The target is the core-binding (CB) domain-containing protein of Neolewinella aurantiaca.

Target sequence: MAHHPDCQPDIDRFVAHLRVAGMTSSTIINYARSLRDLMEYHHAEADAITARDILAFLAEREKSIGKSTLNTLCYALKYFYGKVLGDPDRIAVDFEDQLRNFSSRQANQFQPQTAR

Starting antibody Fv, with heavy (HC) and light (LC) chains each numbered sequentially: VH: DVQLQESGPSLVKPSQTLSLTCSVTGDSISYGSWSWIRKFPGNRLEYMGYVGSYGNTYYNPSLKSRISITRDTSKNQYYLDLNSVTTEDTATYYCANFNLSYWGQGTLVTVSA VL: DIVLTQSPATLSVTPGNSVSLSCRASQSVLNFLHWYQQKSHESPRLLIKYASKRASGIPSRFRGRGRGTRFRLSINSVETEDFGMYFCQQSYDRPFTFGGGTKLEIK

Here is the predicted structure of the unmutated complex.
Amino acid sequence: MAHHPDCQPDIDRFVAHLRVAGMTSSTIINYARSLRDLMEYHHAEADAITARDILAFLAEREKSIGKSTLNTLCYALKYFYGKVLGDPDRIAVDFEDQLRNFSSRQANQFQPQTAR
Amino acid sequence: DVQLQESGPSLVKPSQTLSLTCSVTGDSISYGSWSWIRKFPGNRLEYMGYVGSYGNTYYNPSLKSRISITRDTSKNQYYLDLNSVTTEDTATYYCANFNLSYWGQGTLVTVSA
Amino acid sequence: DIVLTQSPATLSVTPGNSVSLSCRASQSVLNFLHWYQQKSHESPRLLIKYASKRASGIPSRFRGRGRGTRFRLSINSVETEDFGMYFCQQSYDRPFTFGGGTKLEIK
């Protein structure tokens, strides 16, 4: 079996951190799934995923999941980038406003206003 | 306290490969992503690419077939190779961490016959 | 690529006066816009991250504001050590890009 591009090292790192932090097994499973879903959506390791990539993923998931589930997903990713990768501002505390603005700009880009 | 330092030749002939080393102290390059940036005469800065925590890479499309960024975690060093250089590659080359909060001192590389 | 256009190219100022530098993005970068200072013969130094947050050790006379496509860096009461180049940089999407710079020089 050929080795695939693998998100497992990022997942293992996240799980280890969550265990040291005393999180429940249910929380660890859900948080790890959140990170895995992001990495699989972009076919990329976590450190290479940009702010725009994260917003694109969240905007797509928003179409198929409820607000409570979306908030949990966002918090899990915020925890990972902030606590594990040391980059808390990749998903800022005002992420809902950022997501709303991203979704609005996608709609505006879909309707160009001028010729070129 | 994180410090980065570039080393390598200051003069490279056209068509050759430019090779630089970044030595990192105060942090392990096994974690996070590590960048190369260059500054051309005239103060234009260009983000060249990075090597990540698995050895994965990103290269600016403007350089894609010419650039290679690698690392040696046992030496805590990462490297830039830029192939087939021309005089347009004359620049000061910087290494930096991913979020560009720590920079090396820079090394001027002149490409000249 | 996301293009960052800085203006003016050069600002001449007498120490003690205040200045404002502009950076305009070709598309929204939200608040993923950062400011750097580079003095002669030195490496770039991070001043402001995420549009408005001062980096560690940066004096309060440096203030950033903006969101989306329009950003400004203000320096209140310019000091002699502030002269040099100022660059904006976006980290919203790859490739990360820099503005062309603003030179702050003594009048």

Nothing here rests on measured binding; all structures and effects are predictions.

## Mutant 1

HC tyrosine 50 to phenylalanine comes with LC arginine 94 to phenylalanine. HC Tyr50 rests on target Ala48, while LC Arg94 touches Thr50, hydrogen-bonds to the Ala48 backbone and forms a salt bridge with Asp53. This pair appears to disfavor binding strongly. No reliable pose emerges, plausibly because phenylalanine cannot replace arginine's polar bonds. The starting design remains the template.

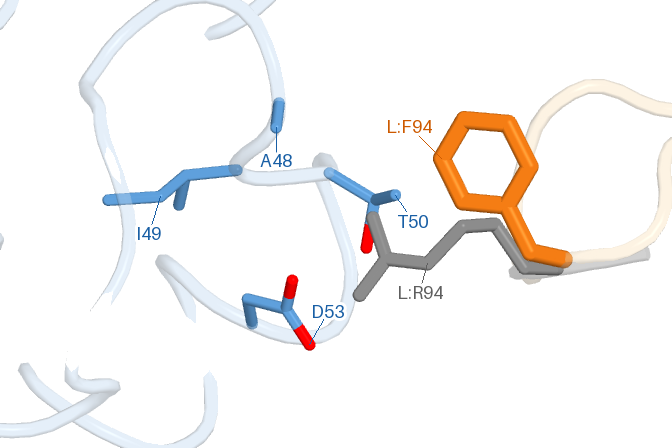
LC Arg94 to Phe near Ala48, Thr50 and Asp53, with the old side chain gray, the new orange and the target blue. Each close-up shows one of several predicted models, with close polar atoms joined by dashes; the discussion ignores those that don't recur across predictions.

## Mutant 2

The substitutions are HC asparagine 56 to leucine and LC glutamine 27 to leucine. HC Asn56 hydrogen-bonds to target Glu45; LC Gln27 has no lasting contact. Together they are expected to raise affinity. HC Leu56 lies against Pro5 and Glu45, and the backbone of HC 54 to 56 gains hydrogen bonds to Glu45, suggesting a better-seated loop. This becomes the template.

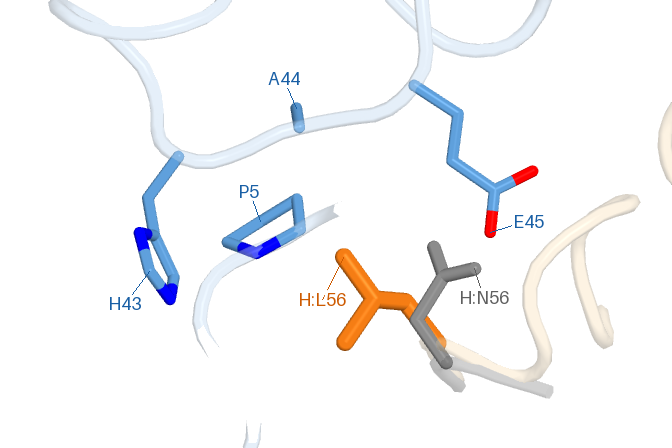
HC Asn56 to Leu near Pro5 and Glu45.

## Mutant 3

HC tyrosine 54 to proline accompanies LC serine 91 to lysine. HC Tyr54 covers target Asp6, Pro9, Asp10 and Glu45, hydrogen-bonding to the last two; LC Ser91 grazes Thr50. The mutant reduces predicted binding. The pose shifts, HC Pro54 loses contact, and neighboring bonds to Glu45 disappear. Proline lacks a backbone NH and probably distorts the loop.

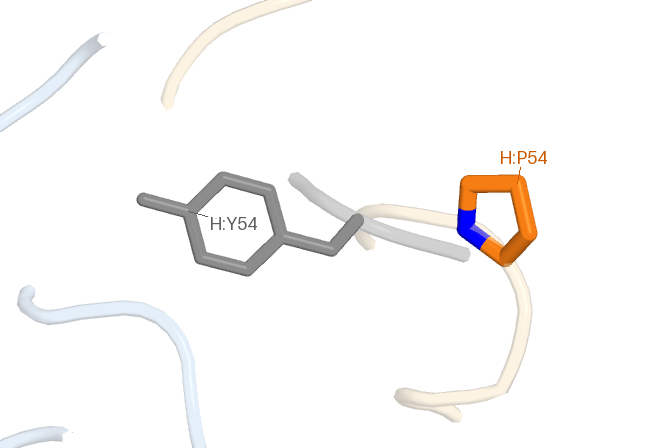
HC Tyr54 to Pro, with the old binder overlaid on the new pose.

## Mutant 4

HC glycine 52 to arginine joins HC tyrosine 54 to arginine. HC Gly52 skims target Glu45, and HC Tyr54 spans Asp6, Pro9, Asp10 and Glu45. Modelled affinity falls sharply, leaving no dependable pose. Positive charge should suit this acidic patch, so crowding where glycine sat is a likelier explanation.

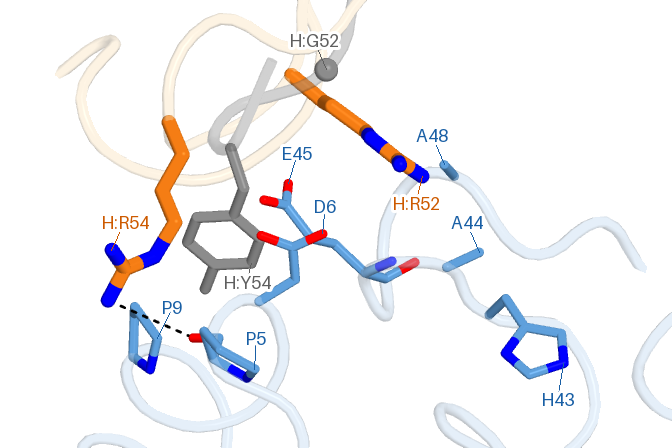
HC Gly52 and Tyr54, both to Arg, near Asp6, Pro9 and Glu45.

## Mutant 5

HC asparagine 99 to arginine is paired with LC asparagine 31 to isoleucine. Neither asparagine steadily touches the target in the template. The pair seems to favor complex formation. HC Arg99 forms a salt bridge with Asp47 and lies against Asp87, while LC Ile31 meets Asp89. These gains apparently outweigh the nearby positive Arg90 and lost hydrogen bonds from HC Ser33 and HC Tyr54. This becomes the template.

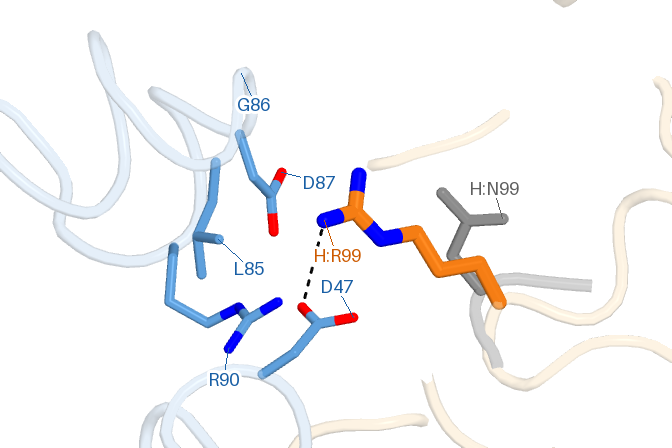
HC Asn99 to Arg near Asp47, Asp87 and Arg90.

## Mutant 6

Next come LC phenylalanine 32 to tryptophan and LC aspartate 93 to histidine. LC Phe32 nestles against target Ala51, Asp89 and Arg90; LC Asp93 forms a salt bridge with Arg52. Adding both should make binding much weaker. No credible pose remains, perhaps because tryptophan is too large or histidine forfeits the charge pair.

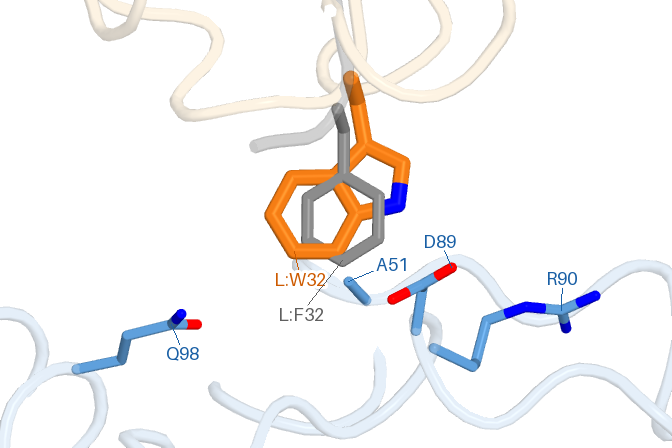
LC Phe32 to Trp near Ala51, Asp89 and Arg90.

## Mutant 7

HC arginine 99 to serine comes with LC arginine 94 to leucine. These arginines pair with target Asp47 and Asp53, respectively. The combination appears to disfavor binding heavily, and the pose becomes uncertain. Removing two salt bridges is the likely cause, though their contributions cannot be separated.

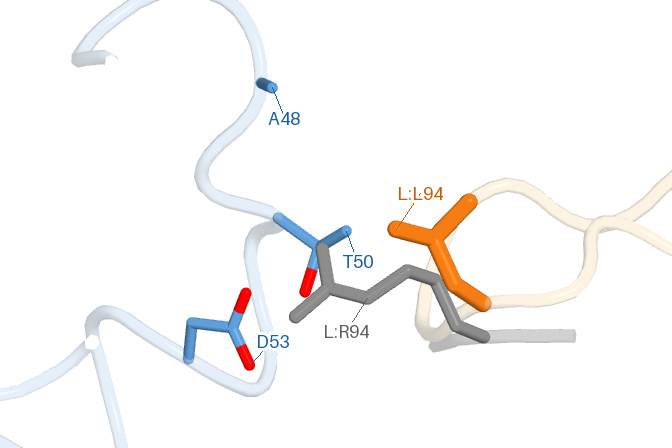
LC Arg94 to Leu near Ala48, Thr50 and Asp53.

## Mutant 8

LC tyrosine 50 to phenylalanine accompanies LC serine 91 to alanine. LC Tyr50 hydrogen-bonds to target Asp87 and leans on Asp89; LC Ser91 brushes Thr50. The substitutions are expected to lower affinity. LC Phe50 touches both aspartates but cannot hydrogen-bond, and LC Ala91 still brushes Thr50, so the tyrosine hydroxyl probably matters.

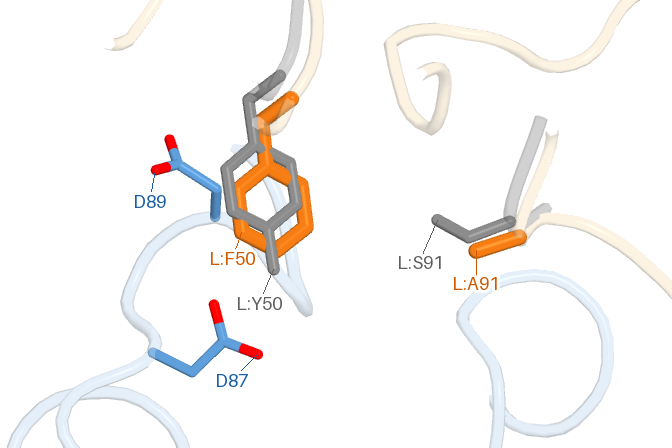
LC Tyr50 to Phe and Ser91 to Ala, with Asp87 and Asp89.

## Mutant 9

The substitutions are HC serine 53 to threonine and HC tyrosine 54 to lysine. The HC Ser53 backbone bonds to target Glu45, and HC Tyr54 now rests on Pro9. This does essentially nothing to predicted binding. HC Thr53 adds a hydrogen bond to Glu45 and HC Lys54 touches Asp6, so the ring seems replaceable here. The template stays.

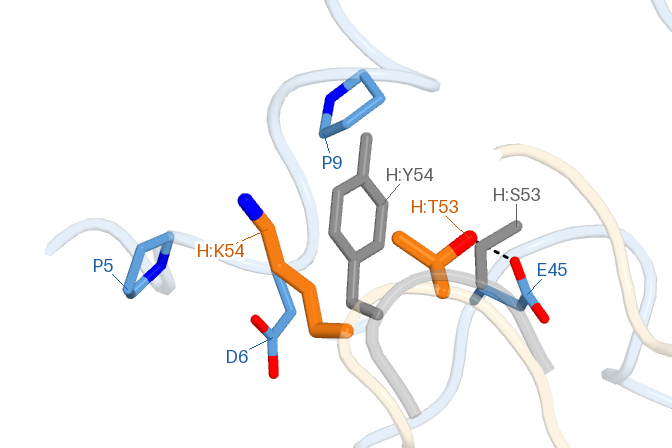
HC Tyr54 to Lys and Ser53 to Thr near Asp6, Pro9 and Glu45.

## Mutant 10

HC leucine 56 to asparagine and LC leucine 27 to glutamine reverse mutant 2. HC Leu56 now only skims target Pro5, His43 and Glu45; LC Leu27 has no steady partner. Computed affinity is about unchanged. HC Asn56 grazes Glu45 and HC Tyr54 regains a bond to Asp10, while LC Ile31 and LC Phe32 leave Asp89. The leucines' benefit apparently depends on context, but the template keeps them.

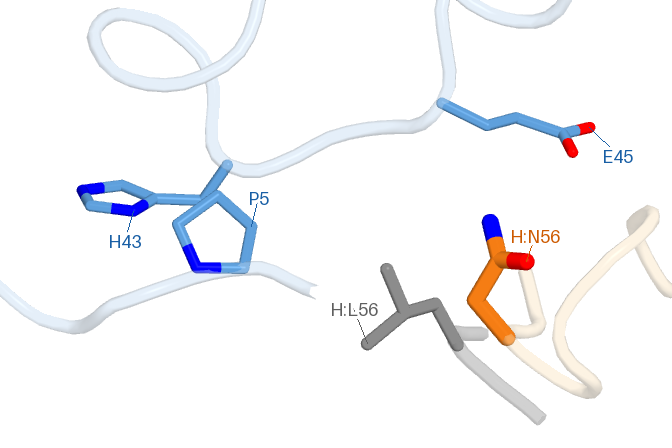
HC Leu56 to Asn near Pro5, His43 and Glu45.

## Mutant 11

LC isoleucine 31 to glycine joins LC tyrosine 92 to leucine. LC Ile31 touches target Asp89. LC Tyr92 lies across Ala51, Arg52 and Leu55, its backbone bonding to Thr50 and Arg52. The pair seems to strongly disfavor complex formation. No convincing pose forms, perhaps because both smaller residues give up packing.

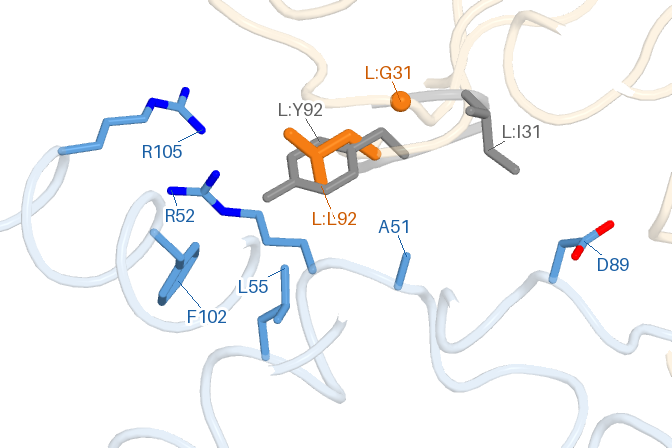
LC Tyr92 to Leu and Ile31 to Gly near Ala51, Arg52, Leu55 and Asp89.

## Mutant 12

LC tyrosine 92 to leucine now comes with LC aspartate 93 to glycine. Both original residues grip target Arg52, and the tyrosine also covers Ala51 and Leu55. Adding these should weaken binding greatly. LC Leu92 keeps the backbone bonds but loses Ala51 and Leu55, and LC Gly93 makes no salt bridge. Backbone pairing alone seems insufficient.

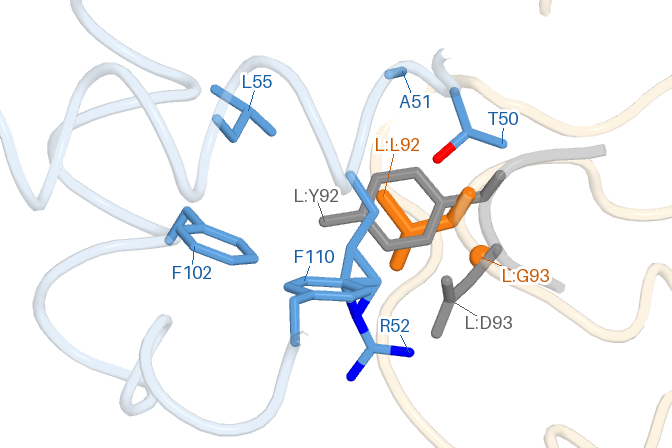
LC Tyr92 to Leu and Asp93 to Gly near Ala51, Arg52 and Leu55.

## Mutant 13

LC phenylalanine 32 to leucine is combined with LC tyrosine 92 to leucine. Both rings touch target Ala51, the first also reaching Asp89 and Arg90, the second Arg52 and Leu55. This appears to disfavor binding severely, with no trustworthy pose. Leucine probably cannot match their broad, flat surfaces, although LC Leu92 is never tested alone.

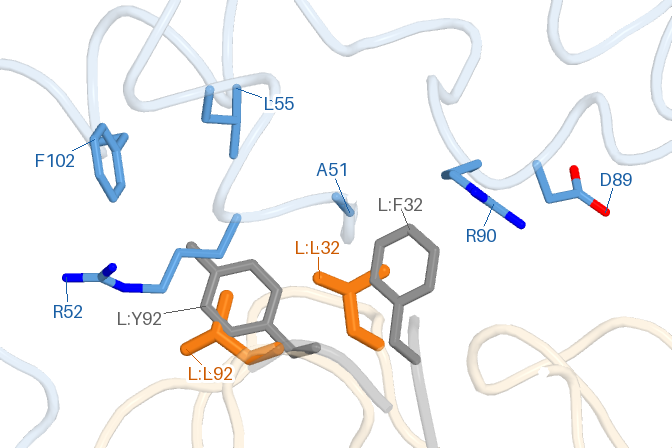
LC Tyr92 and Phe32, both to Leu, near Ala51, Arg52 and Arg90.

## Mutant 14

HC serine 53 to glutamate accompanies LC isoleucine 31 to proline. HC Ser53 bonds through its backbone to target Glu45, and LC Ile31 contacts Asp89. The pair is expected to lower affinity substantially. HC Glu53 sits near Asp10 and Glu45, which likely repel it. LC Pro31 leaves Asp89, and LC Tyr92 loses its bond to Thr50.

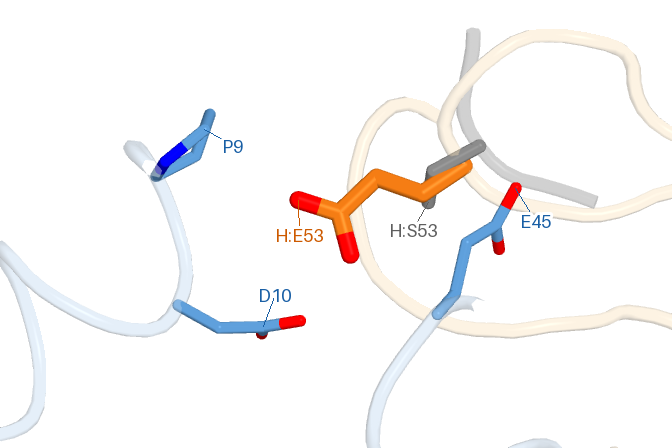
HC Ser53 to Glu near Pro9, Asp10 and Glu45.

## Mutant 15

HC glycine 52 to tyrosine comes with LC phenylalanine 96 to glutamine. HC Gly52 grazes target Glu45; LC Phe96 rests on Thr50. The mutant greatly reduces predicted binding. HC Tyr52 presses on Glu45, HC Ser53 loses its bond there, and LC Gln96 makes no lasting contact. Bulk at HC 52 again looks unwelcome, though lost packing may contribute.

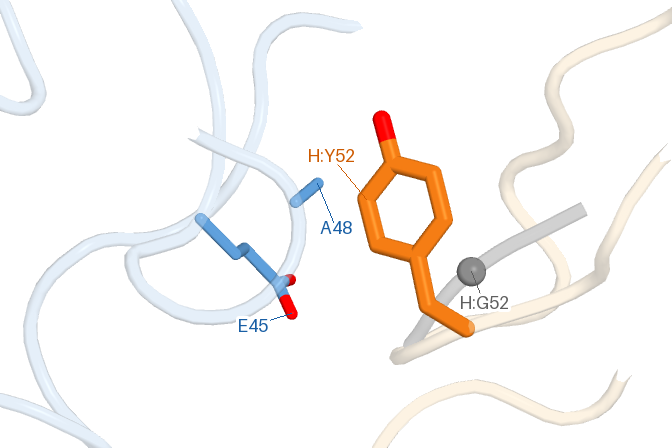
HC Gly52 to Tyr near Glu45 and Ala48.

## Mutant 16

HC tryptophan 34 to arginine joins HC phenylalanine 98 to asparagine. HC Trp34 has no steady target contact, and HC Phe98 touches Ala48. Modelled affinity improves. HC Asn98 hydrogen-bonds to the Asp47 backbone and HC Ser33 regains its bond to Asp47, apparently outweighing lost LC packing on Asp89 and Thr50. The contacts reveal no role for HC Arg34, which replaces a normally buried residue and could affect folding. This becomes the template.

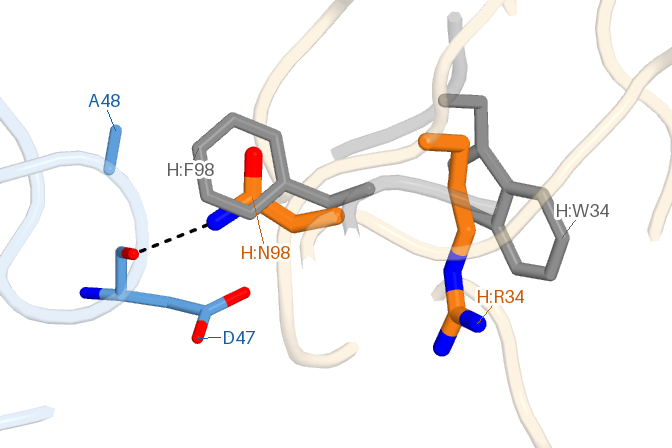
HC Phe98 to Asn and Trp34 to Arg, with Asp47 and Ala48.

## Mutant 17

LC tyrosine 50 to arginine accompanies LC tyrosine 92 to phenylalanine. LC Tyr50 bonds to target Asp87 and touches Asp89; LC Tyr92 holds Thr50, Ala51 and Arg52. The pair seems to disfavor complex formation markedly. LC Phe92 keeps its contacts and adds Phe102. LC Arg50 pairs with Asp89 but misses Asp87, and the salt bridges from LC Lys53 to Asp89 and HC Arg99 to Asp47 vanish, possibly explaining the drop.

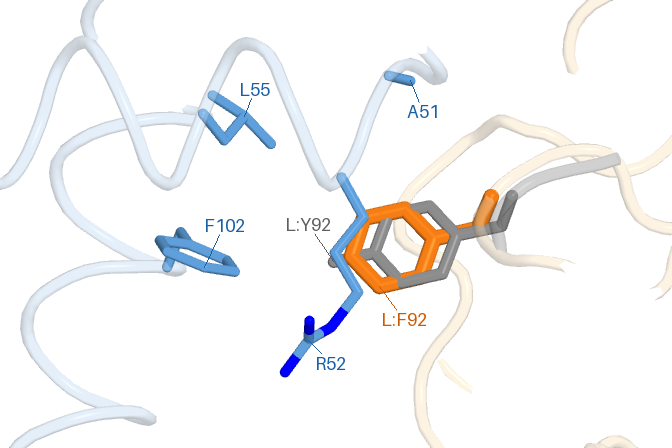
LC Tyr92 to Phe near Ala51, Arg52 and Phe102.

## Mutant 18

LC tyrosine 50 to arginine now joins LC serine 91 to aspartate. LC Tyr50 contacts target Asp87 and Asp89, while LC Ser91 skims Thr50. Adding these should leave binding about the same. LC Arg50 bridges both aspartates, perhaps offset by nearby Arg90 and the lost HC Ser33 bond to Asp47; LC Asp91 only skims Thr50. Arginine is thus tolerable here when it reaches Asp87. The template stays.

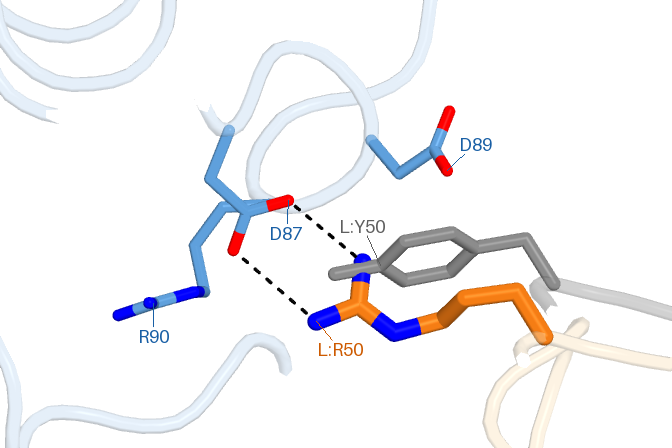
LC Tyr50 to Arg near Asp87, Asp89 and Arg90.

## What the predictions favor

The best design is mutant 16, carrying HC Arg34, Leu56, Asn98 and Arg99 with LC Leu27 and Ile31. It is predicted to bind far better than the start, with moderate confidence in its interface.

Final sequence: VH: DVQLQESGPSLVKPSQTLSLTCSVTGDSISYGSRSWIRKFPGNRLEYMGYVGSYGLTYYNPSLKSRISITRDTSKNQYYLDLNSVTTEDTATYYCANNRLSYWGQGTLVTVSA VL: DIVLTQSPATLSVTPGNSVSLSCRASLSVLIFLHWYQQKSHESPRLLIKYASKRASGIPSRFRGRGRGTRFRLSINSVETEDFGMYFCQQSYDRPFTFGGGTKLEIK

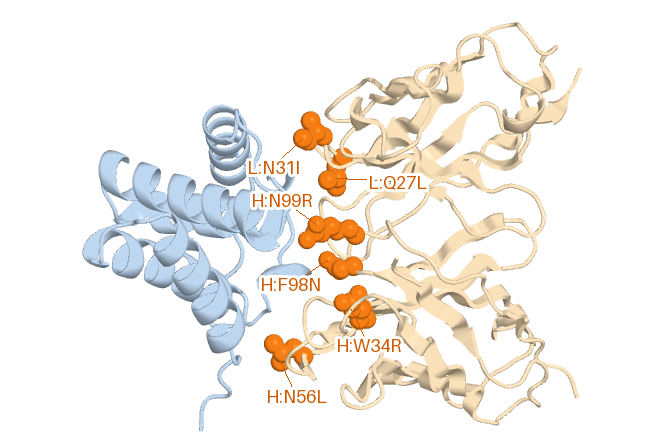
The final complex, with the target pale blue, the binder pale orange and substituted side chains as orange spheres.

Because substitutions come in pairs, individual roles remain inferences. The predictions favor matched charges: HC Arg99 for target Asp47, LC Arg94 for Asp53 and LC Asp93 for Arg52, with LC Lys53 and LC Arg67 meeting Asp89 and Asp94. They favor phenylalanine at LC 32 and tyrosine at LC 92 around Ala51, a hydrogen-bond donor at LC 50 for Asp87, and a small polar residue at HC 98 for the Asp47 backbone.

The loop facing Glu45 seems to need glycine at HC 52 and available backbone donors, while HC 54 and HC 56 allow some variety. The models discourage bulk at HC 52, negative charge at HC 53, proline at HC 54, hydrophobic replacements for LC Arg94, and leucine at LC 92.